# Minibinder variants against pectate lyase from Chitinophaga sp. CF418

Target sequence: MGDGSQAEDQKPIFRLENGAVLKNVKIGAPGCDGVHVYGNATLENVQWPDVGEDAMTLKSKGTVTLTNCVAQKAYDKILQINADGTIILNNFKATTFGKVLRTNGSGQYAVTVTINGGTFSGGTNIVCTESVNLRVRYRNITTSSVTKLWEVPNSSQVSTY

Starting minibinder: MTKTYRFTDPDGNTIEIELSDDDPDSAAYLSFHDEDGEYNEVGLRYKNGKLVPFPAEGSKSAEEALARYRLLR

Predicted structure:
């Protein structure tokens, strides 16, 4: 059964596949439902001034690099992870958020999250996952008013580098 | 070989997409809701030095769908 999933039947404004790059865009006009990624993608200087539900969703296994991206007002989550993969955040800014990165709770996804610089203010979690197969490494972050930075099964899943 | 394409959408927002011919499956899709509220997509590839639009969900004509955007120089 293909999981087009009724709960996740959101339509994106951009879909990126297998190495496409989206850059220098502001996503927040009415009717914008974020970015879907299949495989590898790069987002550079992408701004979501009012995320709402999801800013970006990883739909199939790949590496996604987000550089100099800014996301604000994410009621639930900014980056939804529905596949195995590698997520690299370079100089990521998040303000007023639920979770910056969240995996689909039904899956034990193997995900590597690298955070190379970022500012995270006013939220619940930077990473929230039930997967024991997800790893976070981070450096050069500034946080304020974040309830629990890492909501993960085992604290050993998170390290500095 | 990569190429950057800049567009404005129907609301005047600018969009920049970089495409490469290194992976034949590489593509970016622009989406919109038409006058009846139905979801539409147009796909974009870079092949043989050219932007190659192709129809995707909801769209029968890539040329018609892409015409909703202004390709910038």
């Amino acid at each position: 059964m293909g999981d087009g999933s009724q709960a996740e039947d959101q339509k994106p404004i951009f879909r990126l596949e297998n190495g496409a790059v989206l850059k220098n865009v502001k996503i927040g006009a009415p009717g914008c439902d974020g970015v879907h990624v299949y495989g590898n993608a790069t987002l550079e200087n992408v701004q979501w001034p009012d995320v709402g539900e999801d800013a970006m969703t990883l739909k199939s296994k790949g590496t996604v690099t987000l550089t100099n991206c800014v996301a604000q007002k994410a009621y639930d989550k900014i980056l939804q992870i529905n596949a195995d993969g590698t997520i690299i955040l370079n100089n990521f800014k998040a303000t007023t958020f639920g979770k910056v990165l969240r995996t689909n709770g039904s899956g034990q996804y193997a995900v590597t999250v690298t955070i190379n610089g970022g500012t995270f203010s006013g939220g619940t979690n930077i990473v929230c996952t039930e997967s024991v197969n997800l790893r976070v490494r981070y450096r050069n972050i500034t946080t304020s008013s974040v309830t629990k930075l890492w909501e993960v099964p085992n604290s050993s899943q998170v390290s500095t580098y | 070989m990569t190429k950057t394409y800049r567009f404005t959408d129907p609301d005047g927002n600018t969009i920049e997409i970089e495409l490469s011919d290194d992976d034949p499956d590489s593509a970016a899709y622009l989406s919109f809701h038409d006058e009846d509220g139905e979801y539409n997509e147009v796909g974009l590839r870079y092949k043989n030095g050219k932007l190659v639009p192709f129809p995707a969900e909801g769209s029968k004509s890539a040329e018609e769908a892409l015409a909703r955007y202004r390709l910038l120089r």

All structures and binding outcomes here are computed predictions, not laboratory measurements.

## Ser31 to Glu

Q: The binder's Ser31 hydrogen-bonds to the backbone of target Pro12 and Ile13 and rests against Ile13. Is Ser31 to Glu favourable for binding?

A: No, it is predicted to be strongly unfavourable. Glu31 keeps only the backbone pairing with target Ile13, and the pose shifts, trading contacts elsewhere. Glutamate is probably too long for this spot and cannot donate a hydrogen bond as serine's hydroxyl does. The starting design remains the running best.

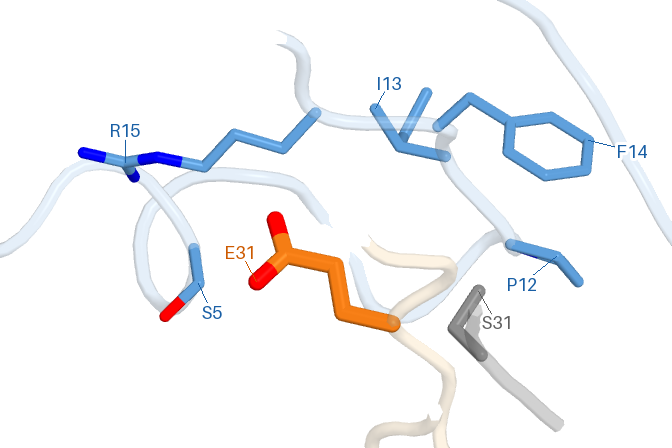
Ser31 to Glu near target Pro12 and Ile13, with the old side chain gray, the new one orange and target residues blue. Only one of the repeated predictions is pictured each time, with dashes for its possible hydrogen bonds; the text follows the consensus of the predictions, so the two can differ.

## Ile15 to Phe

Q: Binder Ile15 lies against target Phe14. How does Ile15 to Phe affect recognition?

A: Predicted recognition improves. Phe15 touches both Phe14 and Val25 of the target, so the larger ring likely covers more of this hydrophobic patch. The variant becomes the running best.

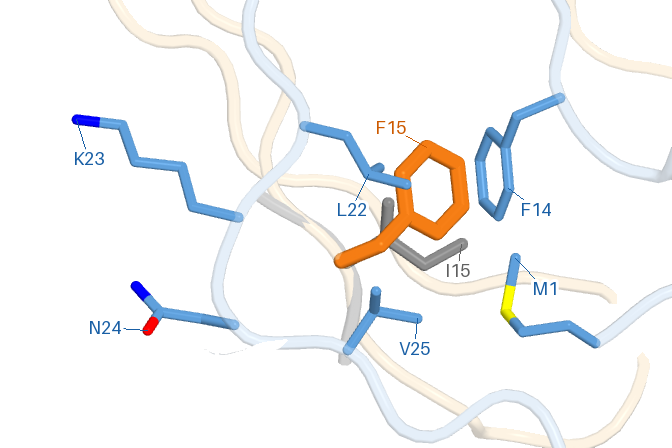
Ile15 to Phe near target Phe14 and Val25.

## Leu30 to Asp

Q: Binder Leu30 also contacts target Phe14. Is the Leu30 to Asp version a better binder than the running best?

A: No, it is predicted to be far poorer, and no reliable complex emerges. A charged carboxylate probably pays heavily for shedding water beside an aromatic ring. Leu30 stays.

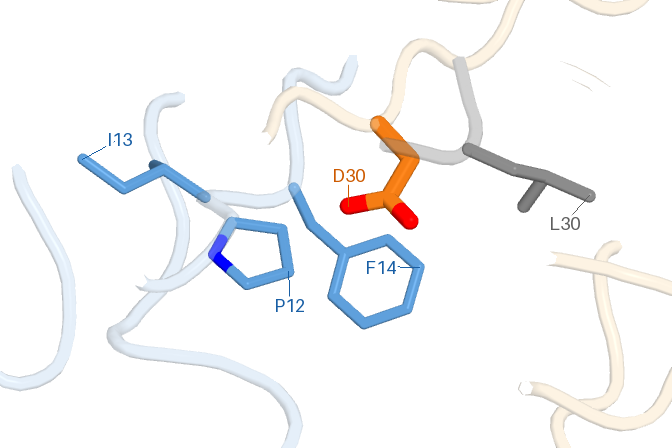
Leu30 to Asp near target Phe14.

## Tyr5 to Phe, Phe15 to Ile, His33 to Glu

Q: Binder Phe15 touches target Phe14 and Val25, while Tyr5 and His33 have no stable target contacts. Do Tyr5 to Phe, Phe15 to Ile and His33 to Glu improve recognition?

A: No, predicted recognition worsens sharply. Ile15 no longer reaches target Val25, and the other two positions still make no lasting contact. Undoing the earlier gain plausibly contributes, but may not explain the whole drop. None is kept.

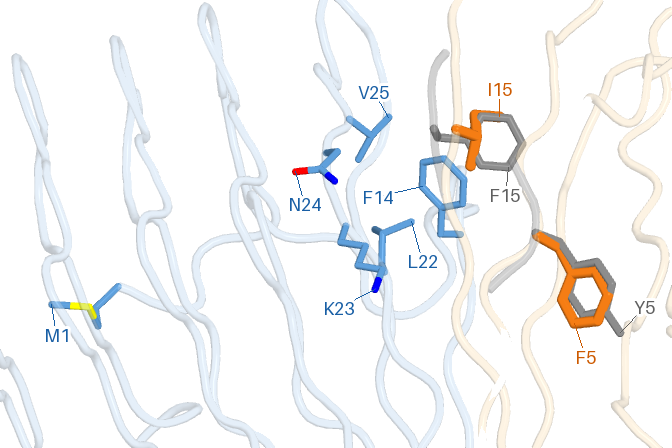
Phe15 to Ile and Tyr5 to Phe, with target Phe14 and Val25.

## Glu18 to Ile, Ala28 to Met

Q: Binder Glu18 pairs backbones with target Val21 and forms a salt bridge to Lys23. Binder Ala28 only grazes target Arg15, Leu16 and Ala20. Are Glu18 to Ile and Ala28 to Met favourable?

A: No, the pair is predicted to be very unfavourable. Met28 gains contact with target Leu16 and Leu22, and Ile18 keeps the backbone pairing, but the salt bridge disappears. Binder Thr4 and Glu16 also lose contacts at target Lys23. The lost charge or crowding by methionine could be responsible, and both substitutions are dropped.

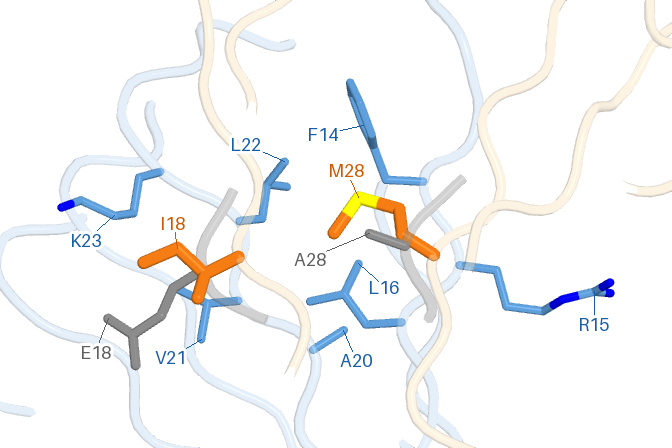
Glu18 to Ile and Ala28 to Met near target Leu16, Val21, Leu22 and Lys23.

## Asn13 to Ser, Glu41 to Asn

Q: Binder Asn13 touches target Met1, and binder Glu41 makes a salt bridge with target Arg15. What do Asn13 to Ser and Glu41 to Asn do to recognition?

A: Predicted recognition looks essentially the same. Neither new residue holds a target contact, which suggests that this salt bridge contributes little, perhaps because water competes for it. The running best is unchanged.

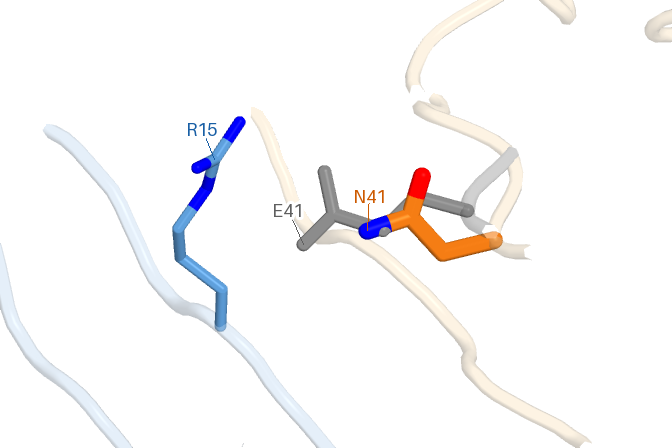
Glu41 to Asn near target Arg15.

## Glu16 to Gln, Gly37 to Phe, Glu41 to His

Q: Binder Glu16 pairs backbones with target Lys23 and hydrogen-bonds to Asn24. Binder Gly37 has no regular partner, and Glu41 bridges to target Arg15. Do Glu16 to Gln, Gly37 to Phe and Glu41 to His make a better binder?

A: No, the prediction is much poorer, with no dependable pose. Since losing Glu41 was tolerated before, the charge at 16 or the glycine's flexibility may matter more, though histidine could also interfere. All are discarded.

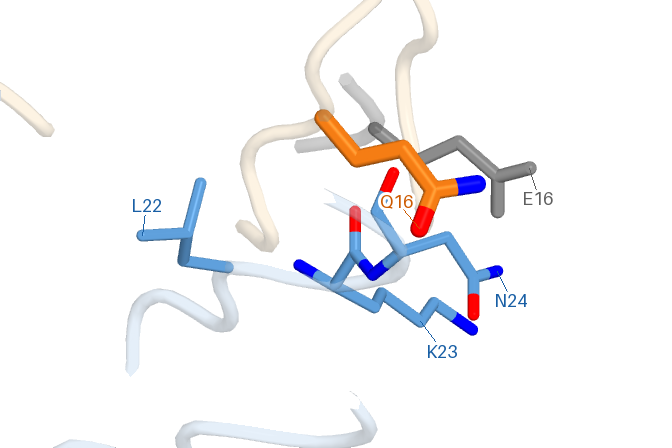
Glu16 to Gln near target Lys23 and Asn24, overlaid on the earlier design's pose.

## Thr4 to Phe

Q: Binder Thr4 touches and hydrogen-bonds to target Lys23. Does Thr4 to Phe confer improved recognition?

A: No, predicted recognition falls steeply. Phe4 finds no stable partner, and binder Glu18 and Ser26 lose packing against target Lys23 and Asn18, respectively. The small hydroxyl-bearing side chain probably helps position the lysine. Thr4 stays.

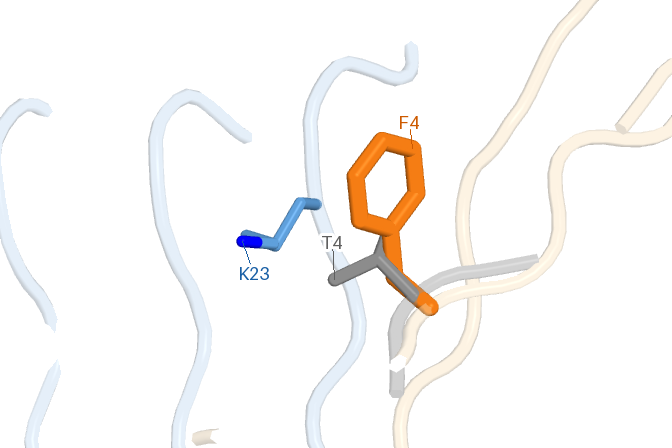
Thr4 to Phe near target Lys23.

## Glu18 to Thr, Ser26 to Ala, His33 to Leu

Q: Binder Glu18 bridges to target Lys23, Ser26 hydrogen-bonds to the backbone of target Asn18, and His33 has no steady partner. Are Glu18 to Thr, Ser26 to Ala and His33 to Leu favourable?

A: No, they are predicted to be highly unfavourable, leaving the binder's placement uncertain. Removing both a carboxylate and a hydroxyl from the interface is a plausible cause, but their shares cannot be separated. None carries forward.

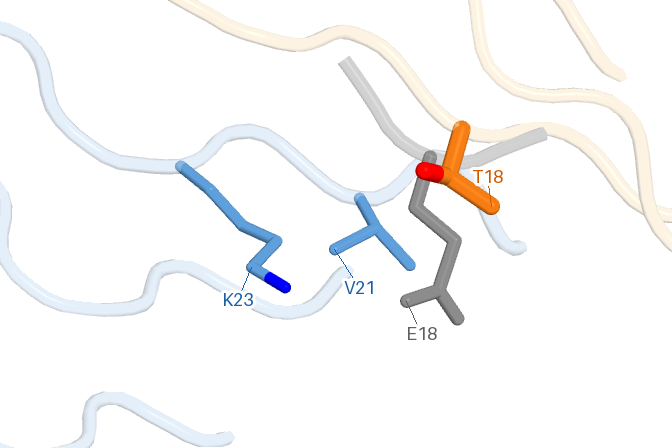
Glu18 to Thr near target Val21 and Lys23.

## Ala27 to Ser

Q: Binder Ala27 pairs backbones with target Glu17. What effect does Ala27 to Ser have on recognition?

A: Predicted recognition suffers. Ser27 adds a hydrogen bond to target Glu17, but binder Tyr29 loses its own bond to that residue. Binder Ser26 also loses packing on target Asn18, and Glu57 its salt bridge to target Lys11. The new hydroxyl may compete with the tyrosine. Ala27 stays.

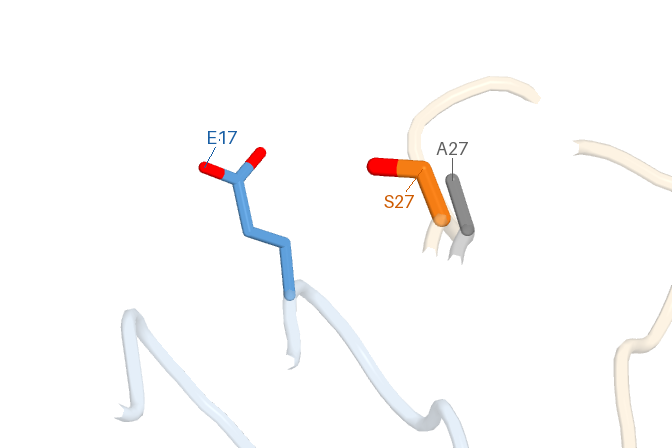
Ala27 to Ser near target Glu17.

## Glu16 to Leu

Q: Binder Glu16 contacts target Lys23 and Asn24. Is the Glu16 to Leu version better than the running best?

A: No, it is expected to bind far more poorly. Leu16 keeps the backbone pairing and packing with target Lys23 but loses Asn24, and binder Thr4 loses its hydrogen bond to Lys23. This polar site seems to favour a carboxylate, so Glu16 stays.

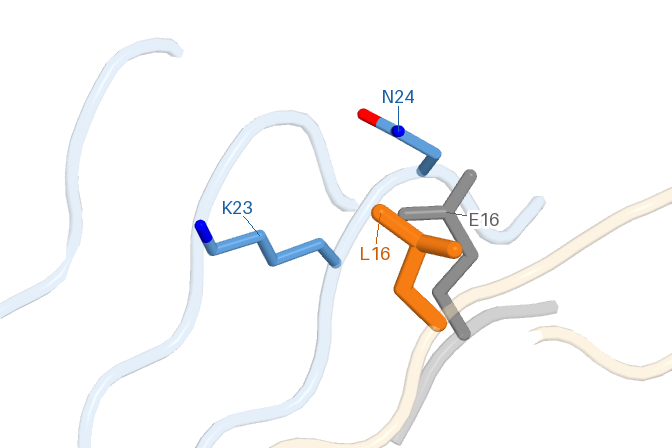
Glu16 to Leu near target Lys23 and Asn24.

## Ser26 to Asn, His33 to Phe

Q: Binder Ser26 hydrogen-bonds to the backbone of target Asn18, while His33 makes no consistent contact. Do Ser26 to Asn and His33 to Phe improve recognition?

A: Yes, predicted recognition improves. Asn26 bonds to the backbone of both target Asn18 and Gly19, while Phe33 has no stable target contact. The amide's extra reach along the loop is a plausible reason, although Phe33 could help indirectly. Both enter the running best.

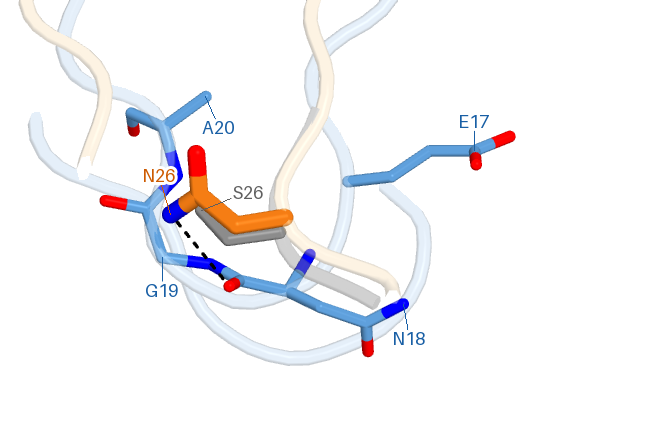
Ser26 to Asn near target Asn18 and Gly19.

## Thr14 to Pro, Asn40 to Val, Tyr69 to Phe

Q: Binder Thr14 brushes target Asn24 and Val25, whereas Asn40 and Tyr69 have no lasting target contacts. Are Thr14 to Pro, Asn40 to Val and Tyr69 to Phe favourable?

A: Yes, they are predicted to be favourable, though their own contacts are unchanged and do not explain why. Elsewhere, binder Ser31 picks up a hydrogen bond to the backbone of target Ile13, and Tyr39 settles against target Pro12. The binder's fold may be steadier, since valine, for example, suits strands. All three join the running best.

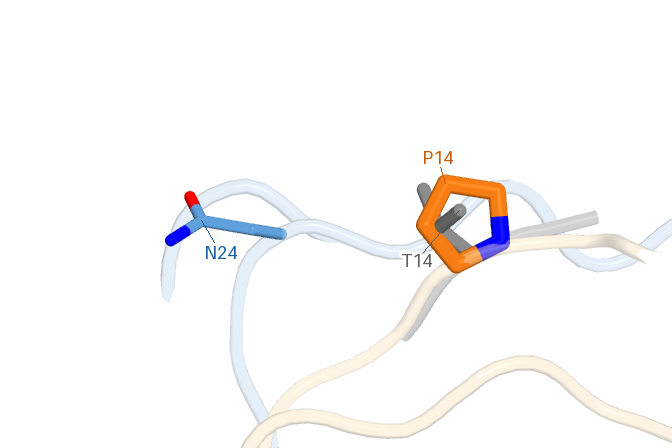
Thr14 to Pro near target Asn24.

## Glu16 to Gln, Tyr29 to Gln

Q: Binder Glu16 engages target Lys23 and Asn24. Binder Tyr29 pairs backbones with target Arg15, lies against Arg15 and Glu17, and hydrogen-bonds to Glu17. How do Glu16 to Gln and Tyr29 to Gln affect recognition?

A: Predicted recognition suffers badly, and no convincing pose appears. Glutamine lacks both glutamate's charge and tyrosine's broad ring, and either loss could be the cause. Neither is kept.

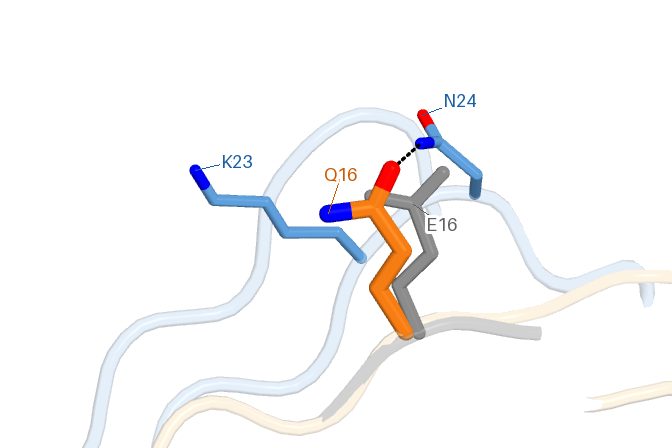
Glu16 to Gln near target Lys23 and Asn24.

## Glu18 to Tyr, Ala28 to Ile, Glu41 to Trp

Q: Binder Glu18 and Glu41 bridge to target Lys23 and Arg15, respectively, and Ala28 sits lightly by target Leu16. Do Glu18 to Tyr, Ala28 to Ile and Glu41 to Trp give a better binder?

A: No, the variant is predicted to be much poorer and has no trustworthy pose. It removes charges and adds bulk at once, so no single cause stands out. The running best holds.

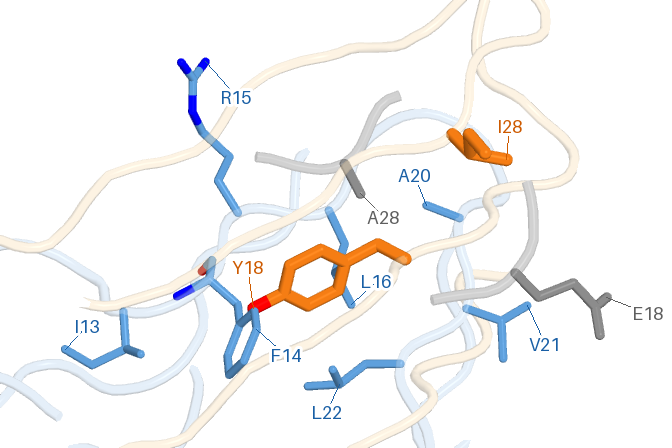
Glu18 to Tyr and Ala28 to Ile near target Leu16, Val21 and Leu22, overlaid on the earlier design's pose.

## Leu19 to Gln

Q: Binder Leu19 makes only glancing contact with target Ala20. Does Leu19 to Gln improve recognition?

A: No, predicted recognition worsens greatly, with no reliable docking. So light a contact hardly explains this, and the leucine may instead support the binder's own fold. Leu19 stays.

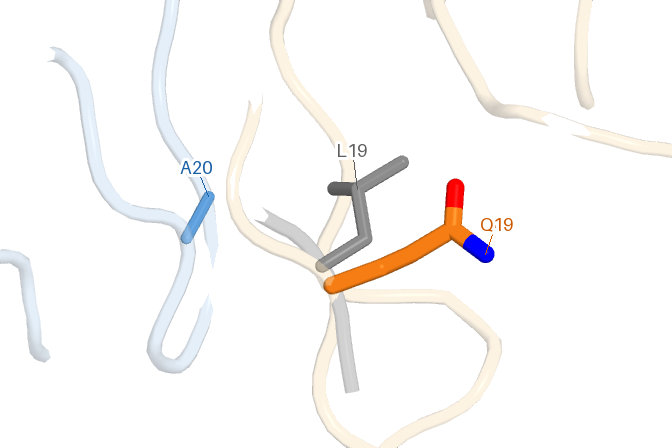
Leu19 to Gln near target Ala20, overlaid on the earlier design's pose.

## The resulting design

The overall best carries Thr14 to Pro, Ile15 to Phe, Ser26 to Asn, His33 to Phe, Asn40 to Val and Tyr69 to Phe. It is predicted to bind far better than the start, with a confidently modelled interface.

Final sequence: MTKTYRFTDPDGNPFEIELSDDDPDNAAYLSFFDEDGEYVEVGLRYKNGKLVPFPAEGSKSAEEALARFRLLR

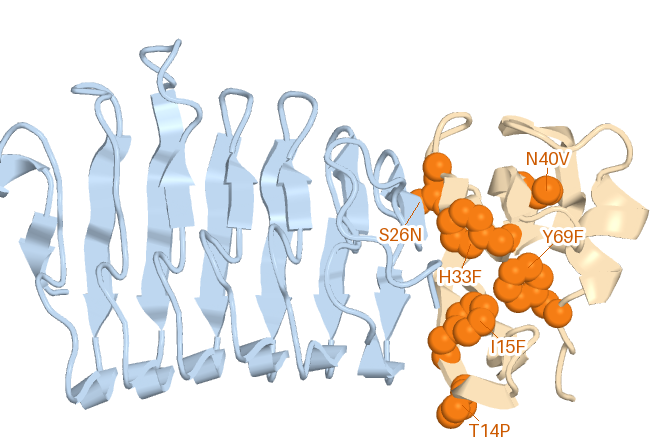
The final complex, with the target pale blue, the binder pale orange and side chains that differ from the start as orange spheres.

## What this target wants

The predictions favour two binder strands pairing with the target's backbone: positions 16 and 18 with target Lys23 and Val21, and positions 27, 29 and 31 with target Glu17, Arg15 and Ile13.

Target Phe14 favours hydrophobic partners: Leu30, and Phe15, which also reaches target Val25. Target Lys23 favours a polar, acidic cluster of Thr4, Glu16 and Glu18. The target's Asn18 and Gly19 backbone appears to suit Asn26, and its Pro12 and Ile13 suit the small hydroxyl of Ser31. Binder Tyr29 and Leu19 look worth keeping, while Glu41's salt bridge seems dispensable.

The predictions disfavour acids at 30 or 31, a bulky ring at 4, and a hydroxyl at 27. Every variant that removes the charge at 16 or 18, or enlarges Ala28, also fares much worse, although most of that evidence comes from combined substitutions.